Mutating an antibody Fv against an XRE family regulator

The target is an XRE family transcriptional regulator from Corynebacterium, possibly a single domain of it. The site spans several helices and their adjoining loops, and offers hydrophobic side chains, some charged ones and glycines that leave the backbone accessible.

Target sequence: MKNARECNSGRFLLSLNEIDLVKRRHKISTITELEGITGITRKTWREALATREPKPAVLQALAGLGARPNRVLVADDLQQAVA

Starting Fv: VH: QVQLVQSGAEVKKPGSSVKVSCKASGGTDDFLQFSWVRQAPGQGLEWMGWISIYSGNTNYAQKFQGRVIITADESSNTAYMELNSLKSEDTAVYYCAKIIIIRRKKKGKLEVFADFIWGQGTMVTVSS VL: DIVLTQTPLSLPVSLGDQASISCRSSQSQLDSGGKIFPHWYLQKPGQSPKLLIYKGSNRASGVPDRFSGSGSGTDFTLKISRVEAEDLGVYFCSQQRLGFPYTFGAGTKLELK

Co-folded model of the target and the binder:
């Protein structure tokens, strides 16, 4: 049924590319390091990286790590595939 | 080793503005966050805000929102803090501080936390 | 925002005394579910703060073992087993996370009687 994809239309996801860039610039290689410097739990980081849901605390931490505001979110790929 | 050098002391009148600079040298990271922290005579430390030099992102303490402007010049690796509508209560030493990530292994266990490298401080005196 | 409340604000001591400084947090957890474990700093006159204890109980490099930190939840303590002259100054607890507002306790002045 296509309604589930249509209900998800227009949402934005975390950019894994921008997150990877931020991690490389700070020489961050592990989720344990992200927890240590941001205070966001490993569970929350793991969920964010897996689901790409842009939770406010994760976005705030990424901004502090220097993620670019116009690059940290990307359009949902499912939305683009429907077109 | 990263060093932070701040601009010199300033004497200002009430109602005016001050802009303090903080130049980082000896560092190699493109990705810098500067915080500004002030300390009134005989008082504690008060965080004012931070800026990420690479992105220009800022976060201001609620107390200073609307009066403080933190900017940065990536090409000179310099951060600035401007405080507007000065009052005598703004008399303080203003510190810049750069975030560093400390990585330590103790008995094979990696410990990671954030700490500060501090500038020397800039005395700003507000008097009529 | 997290508020850190230090007590006492002034702690007069004699050299060789034990000293105990309290830091109480307004909340026991961060918005992201993480626990609060403050850092402890010493600021000597005319100097910037120096890290003593990170994440509640861990001594920073070069810090003497007479300094110890403890606590959990909302209540945290810095102890000095035998105060020396070089320990005099103002002690701060701090909650600082990259990307978030930073907070400091008001400070505790450790001074001679």
């Amino acid at each position: 049924m296509k309604n589930a994809r249509e209900c998800n239309s227009g949402r934005f996801l975390l950019s894994l590319n921008e997150i990877d860039l931020v991690k490389r610039r700070h020489k961050i290689s592990t989720i344990t390091e992200l927890e240590g410097i941001t205070g966001i739990t490993r569970k929350t980081w793991r969920e964010a990286l897996a689901t790409r849901e842009p939770k406010p605390a994760v976005l705030q931490a990424l901004a502090g790590l220097g993620a670019r505001p116009n690059r940290v979110l990307v359009a949902d790929d499912l939305q683009q595939a429907v077109a | 080793q990263v060093q932070l050098v701040q601009s010199g002391a300033e004497v200002k009148k009430p109602g005016s503005s001050v802009k303090v600079s903080c130049k980082a040298s000896g560092g190699t990271d493109d990705f810098l966050q500067f915080s500004w922290v002030r300390q009134a005579p005989g008082q504690g430390l008060e965080w004012m805000g931070w800026i990420s030099i690479y992105s220009g992102n800022t976060n201001y303490a609620q107390k200073f929102q609307g009066r403080v402007i933190i900017t940065a010049d990536e090409s000179s690796n310099t951060a600035y803090m401007e405080l507007n509508s000065l009052k005598s209560e703004d008399t303080a030493v203003y510190y810049c501080a750069k975030i560093i990530i400390i990585r330590r292994k103790k008995k094979g266990k990696l410990e990671v936390f954030a700490d500060f490298i501090w500038g020397q401080g800039t005395m700003v005196t507000v008097s009529s | 925002d997290i508020v850190l409340t230090q007590t006492p604000l002034s702690l007069p001591v004699s050299l060789g005394d034990q000293a105990s400084i309290s830091c109480r947090s307004s909340q026991s957890q961060l918005d992201s579910g993480g626990k609060i474990f403050p850092h402890w700093y010493l600021q000597k006159p005319g100097q910037s703060p120096k890290l003593l204890i990170y994440k509640g109980s861990n001594r920073a490099s070069g810090v003497p073992d007479r300094f110890s930190g403890s606590g959990s939840g909302t209540d945290f303590t810095l102890k000095i087993s035998r105060v020396e002259a070089e320990d005099l100054g103002v002690y701060f607890c701090s909650q600082q996370r990259l990307g978030f507002p930073y907070t400091f306790g008001a400070g505790t002045k450790l001074e001679l009687k």

All structures and outcomes here are computed, and none is measured in an assay. H: and L: mark the antibody's heavy and light chains, numbered sequentially along each; unprefixed residues belong to the target.

Initially, CDR-H2 lies over Arg25 and the stretch from Ala63 to Pro69, while CDR-H3 meets His26, Lys27, Glu33 and Ile37. The light chain covers Gly39, Ile40 and part of the helix from Ala57 to Leu65. This design is the first lead.

1. The first candidate combines H:Tyr54→Val, in CDR-H2 against Arg25, with L:Leu98→Phe, in CDR-L3 against Gly64 and Leu65. The predicted binding outlook is negative. H:Val54 still meets Arg25, and L:Phe98 adds Ile37, including a backbone hydrogen bond, but L:Arg97 leaves Gly39. The smaller valine may cover Arg25 less well, though either mutation could be responsible.

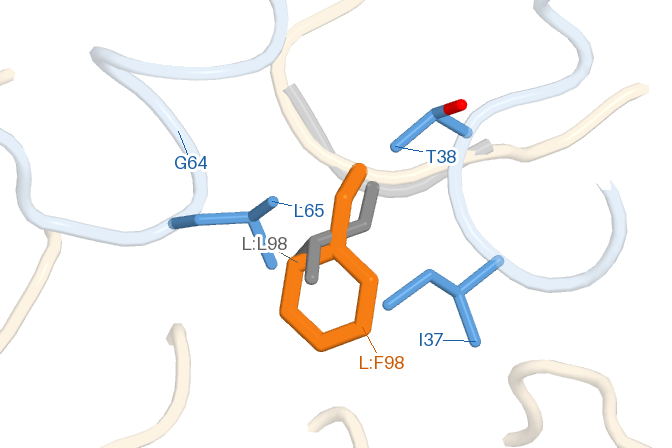
L:Leu98→Phe near Ile37, Thr38, Gly64 and Leu65, with the old side chain gray, the new one orange and the target blue. Here and below, any dashes link polar atoms that lie close in one sampled model; the text goes by what most predictions agree on, which may be fewer bonds.

2. L:Lys55→Arg changes a CDR-L2 residue that grazes Gly36, and L:Leu98→Lys replaces the leucine against Gly64 and Leu65. With both in place, the target is predicted to be engaged about as well as by the current lead, which stays. L:Lys98 only brushes Gln60 and Ala61, and L:Gly99 loses its hydrogen bond to Gln60. A new bond from L:Gln96 to the Ile37 backbone may compensate.

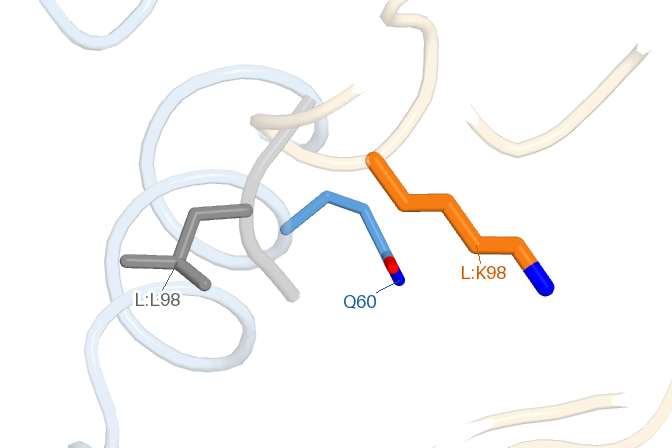
L:Leu98→Lys near Gln60, with the old binder laid onto the new pose.

3. Next come H:Ser52→Thr, H:Tyr54→Glu, H:Phe113→Gly and L:Leu98→Pro. The serine skims Ala63 and Gly66, the tyrosine meets Arg25, the phenylalanine skims Gly36 and Ile37, and the leucine meets Gly64 and Leu65. When these are introduced, predicted binding improves, and all four are carried forward. H:Thr52 settles against Gly64 and Gly66, H:Ser55 bonds to the Gly66 backbone, and L:Pro98 meets Ile37 and Gly64. Compact side chains plausibly fit this glycine-rich surface closely, though no mutation can be credited alone.

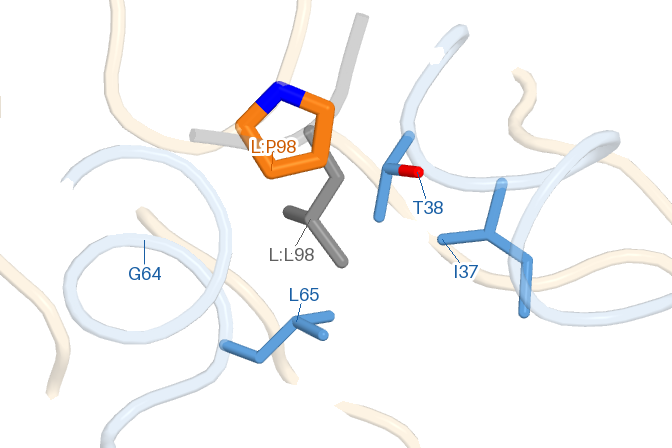
L:Leu98→Pro near Ile37, Thr38, Gly64 and Leu65.

4. H:Leu32→Glu and H:Ile101→Thr alter residues that flank His26 and touch Leu65 and Ile37, respectively. They come with L:Lys55→Arg, at a lysine now bonded to the Gly36 backbone, and L:Phe100→Val, at a ring against Ala57, Gln60 and Ala61. The computed binding call is a large loss. No reliable pose emerges, but making hydrophobic contacts polar or smaller is a likely cause.

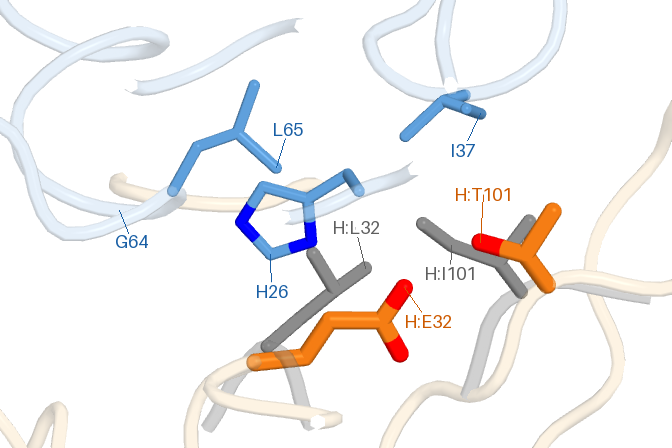
H:Leu32→Glu and H:Ile101→Thr near His26, Ile37, Gly64 and Leu65.

5. H:Phe31→Leu and L:Leu30→Val trim CDR-H1 and CDR-L1 residues that just reach His26 and Gly39, respectively. The predicted outlook is positive, and this candidate becomes the current lead. Neither new side chain makes much contact, but H:Glu54 gains a salt bridge with Arg25 and L:Ser32 meets Thr44. The benefit may be indirect, through how the loops sit.

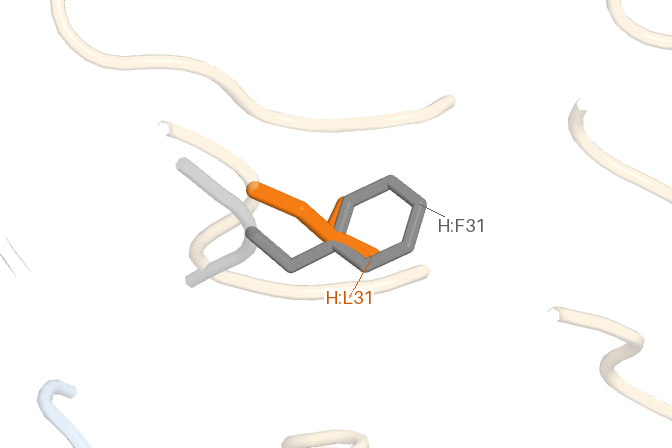
H:Phe31→Leu, with no target residue close enough to be drawn.

6. H:Ile53→Asp, at a position without steady contact, joins L:Asp31→His, L:Ser32→Tyr and L:Phe100→Pro. The old light-chain residues touch Ala57, Thr44 and the Ala57/Gln60/Ala61 patch, respectively. With these in place, predicted engagement is worse than the current lead's. All three light-chain replacements merely graze the target, and the hydrogen bond to Thr44 disappears. Proline probably cannot cover the helix face as the ring does.

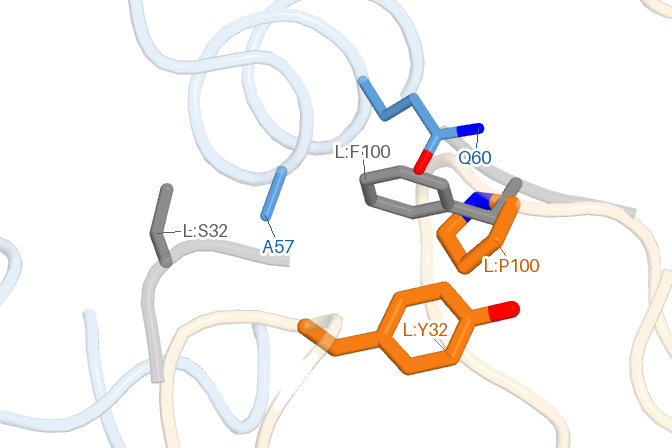
L:Ser32→Tyr and L:Phe100→Pro near Ala57 and Gln60, with the old binder laid onto the new pose.

7. H:Glu54→Tyr replaces the partner of Arg25, and H:Asn57→Ile replaces an amide bonded to the Ala63 and Ala67 backbone. H:Leu31→Tyr and H:Gly113→Leu enlarge residues skimming His26 and Gly36. When all four enter the current lead, predicted binding weakens. H:Tyr54 touches Arg25 without a salt bridge, and H:Gln33 loses its bond to Gly64. H:Ile57 meets Ala63 and Pro69, but its side chain cannot hydrogen-bond, a plausible cost.

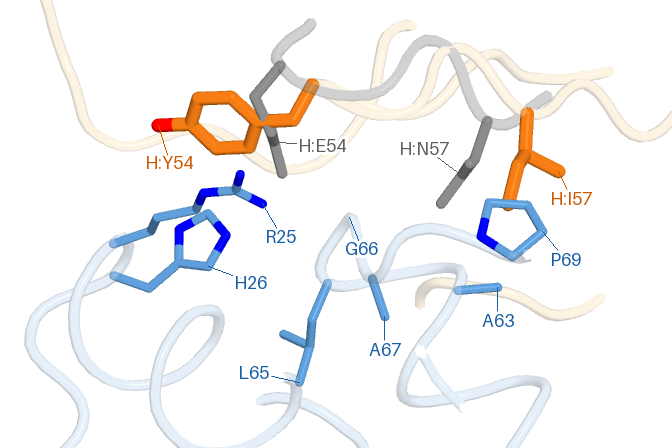
H:Asn57→Ile and H:Glu54→Tyr near Arg25, His26, Ala63, Ala67 and Pro69.

8. H:Glu54→Ser and H:Asn57→Gly shorten the same Arg25 partner and backbone-binding amide. Alongside are H:Ile53→Val, without steady contact, and L:Pro98→Thr, against Ile37. The predicted call is a large loss. L:Thr98 bonds to the Ile37 backbone, but H:Gly57 makes no lasting contact, and H:Gln33, H:Trp50 and H:Thr52 all release Gly64. The heavy chain's loosened grip probably outweighs the new bond.

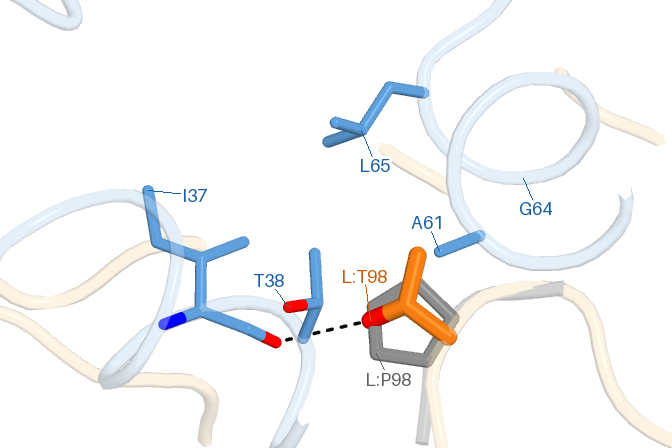
L:Pro98→Thr near Ile37, Thr38, Ala61, Gly64 and Leu65.

9. H:Thr52→His and H:Ser55→Gln enlarge residues lying against Gly66. H:Arg103→Tyr replaces a CDR-H3 side chain that bonds to the His26 and Lys27 backbone and pairs with Glu33, while L:Ser32→Gln alters the Thr44 contact. The predicted outlook is strongly negative. H:Tyr103 and L:Gln32 lose steady contact, H:His52 misses Gly64, and H:Gln55 reaches Arg68 but gives up the Gly66 bond. Losing these polar anchors together likely explains the drop.

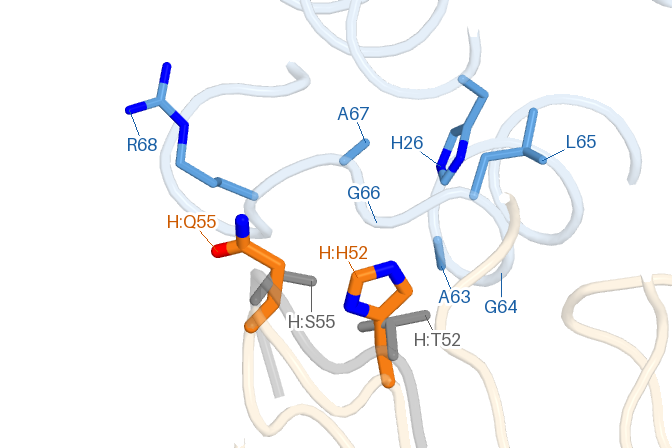
H:Thr52→His and H:Ser55→Gln near His26 and the stretch from Ala63 to Arg68.

10. H:Arg103→Lys keeps the charge facing His26, Lys27 and Glu33, and L:Gly34→Tyr adds a ring where glycine brushes Gly39 and Thr41. With this pair, the target is predicted to be engaged less well than by the current lead. H:Lys103 retains the salt bridge and the Lys27 bond but not the His26 bond, while L:Tyr34 meets Ile40. Arginine's branched tip may bridge the backbone better, although new bonds elsewhere and the tyrosine complicate that reading.

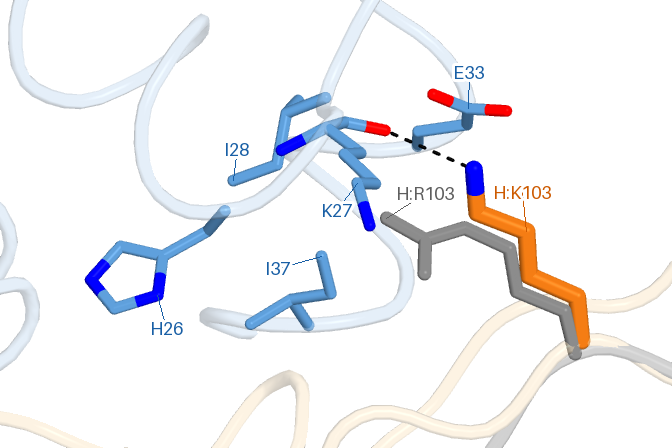
H:Arg103→Lys near His26, Lys27, Ile28, Glu33 and Ile37.

11. H:Asp29→Trp and L:Lys35→Gln change residues without steady contact. L:Pro98→Tyr enlarges the neighbor of Ile37, and L:Phe100→Val shrinks the cover over Ala57, Gln60 and Ala61. When these are introduced, predicted binding weakens sharply. The complex cannot be modelled with confidence, so crowding at L:98 and lost coverage at L:100 are only possibilities.

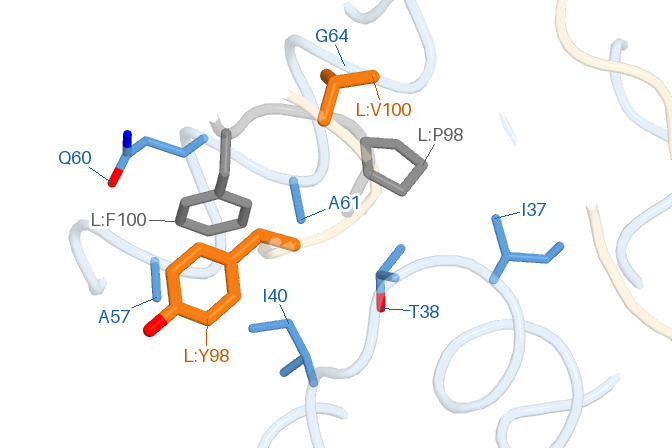
L:Pro98→Tyr and L:Phe100→Val near Ile37, Ala57, Gln60 and Ala61, with the variant laid onto the earlier pose.

12. H:Trp50→Leu removes the ring over Gly64, H:Asn57→Ile the amide bonded to Ala63 and Ala67, and H:Arg103→Asp the positive charge beside Glu33. L:Gly34→Ser, near Gly39 and Thr41, accompanies them. The computed binding call is a large loss. No dependable pose is found, but aspartate would be expected to repel Glu33 while CDR-H2 also loses anchors.

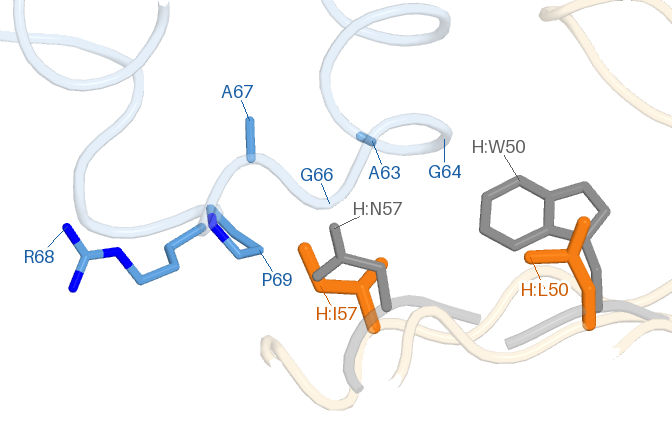
H:Asn57→Ile and H:Trp50→Leu near Ala63, Gly64, Ala67 and Pro69, with the variant laid onto the earlier pose.

13. H:Glu54→Tyr now comes alone, replacing the glutamate paired with Arg25. Its predicted outlook is positive, and it enters the current lead. The ring rests against both Arg25 and His26, and this broader contact seems to outweigh losing both that salt bridge and the one between H:Arg103 and Glu33. In hindsight, the other mutations probably drive the gain in candidate 3 and the loss in candidate 7.

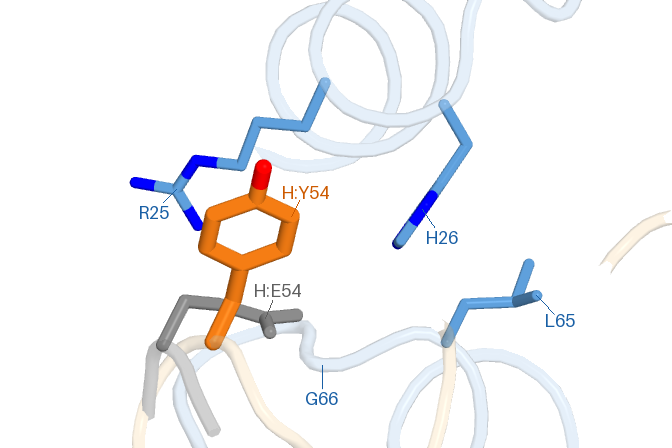
H:Glu54→Tyr near Arg25, His26, Leu65 and Gly66.

14. L:Arg97→Lys changes a CDR-L3 residue that lightly touches Thr38 and Ile40. With lysine in place, predicted engagement matches the current lead, which is retained. L:Lys97 lies against Gly39, suggesting that this peripheral position accepts either basic side chain.

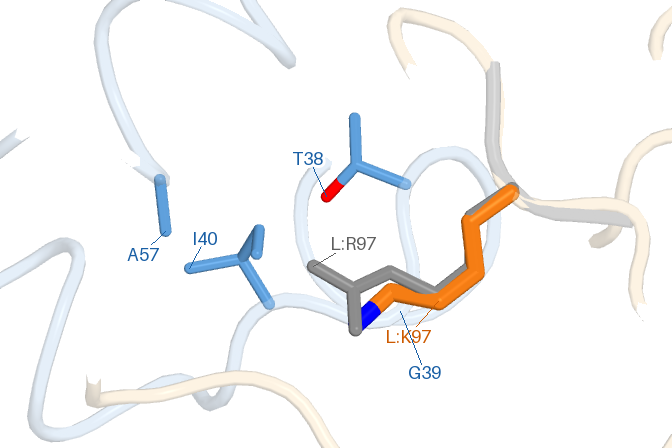
L:Arg97→Lys near Thr38, Gly39, Ile40 and Ala57.

15. H:Val112→Arg replaces a contact with Glu33 and Ile37, and L:Phe37→Thr a residue without steady contact. L:Pro98→Trp and L:Gly99→His enlarge residues skimming Gln60 and Gly64. When these are introduced, predicted binding falls steeply. No trustworthy pose results; three bulkier side chains may simply not fit so close to the target.

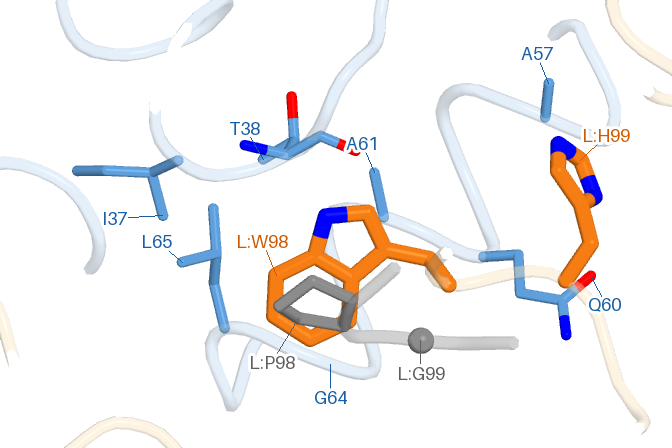
L:Pro98→Trp and L:Gly99→His near Ile37, Gln60, Ala61, Gly64 and Leu65.

16. L:Phe37→Tyr adds a hydroxyl to a CDR-L1 ring that has no steady target contact. The predicted call is a loss. The tyrosine makes no lasting contact either, and H:Ser55 sits more snugly against Gly66, so the contacts do not explain this result.

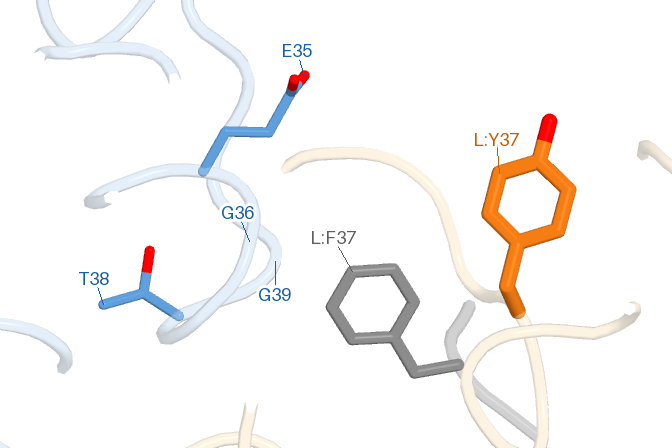
L:Phe37→Tyr near Glu35, Gly36, Thr38 and Gly39.

Candidate 13 is the best overall, with a confidently modelled interface and far better predicted binding than the start. It carries H:Phe31→Leu, H:Ser52→Thr, H:Phe113→Gly, L:Leu30→Val and L:Leu98→Pro, with the original H:Tyr54 restored.

Final Fv: VH: QVQLVQSGAEVKKPGSSVKVSCKASGGTDDLLQFSWVRQAPGQGLEWMGWITIYSGNTNYAQKFQGRVIITADESSNTAYMELNSLKSEDTAVYYCAKIIIIRRKKKGKLEVGADFIWGQGTMVTVSS VL: DIVLTQTPLSLPVSLGDQASISCRSSQSQVDSGGKIFPHWYLQKPGQSPKLLIYKGSNRASGVPDRFSGSGSGTDFTLKISRVEAEDLGVYFCSQQRPGFPYTFGAGTKLELK

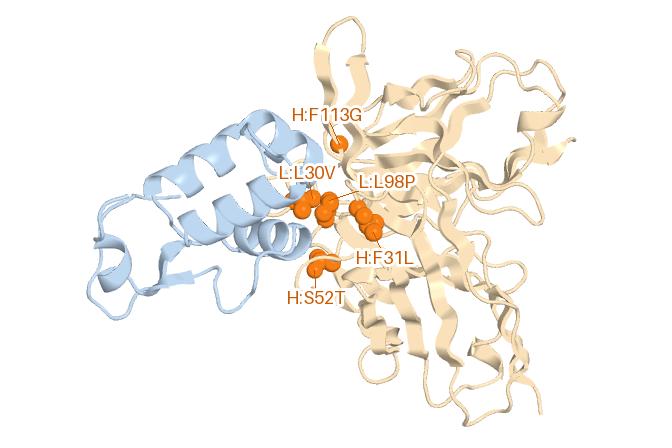
The final complex, with the target pale blue, the binder pale orange and side chains that differ from the start as orange spheres.

The predictions favor a binder that hydrogen-bonds to this target's exposed backbone: H:Gln33 to Gly64, H:Ser55 to Gly66, H:Asn57 to Ala63 and Ala67, H:Arg103 to His26 and Lys27, L:Gly33 to Thr41, and L:Lys55 to Gly36. They favor aliphatic side chains at H:32, H:101 and H:112 around His26, Ile37 and Leu65, and compact ones at H:52 and L:98 near Gly64. Rings suit H:50 over Gly64, L:100 over Ala57, Gln60 and Ala61, and H:54, where tyrosine against Arg25 and His26 is preferred to a salt-bridging glutamate.

The predictions disfavor replacing H:Asn57, H:Arg103 or L:Phe100, making the hydrophobic contacts polar, and placing aromatic bulk at L:98. These warnings come from combined mutations, so each is less certain than the isolated preference for tyrosine at H:54 and phenylalanine at L:37.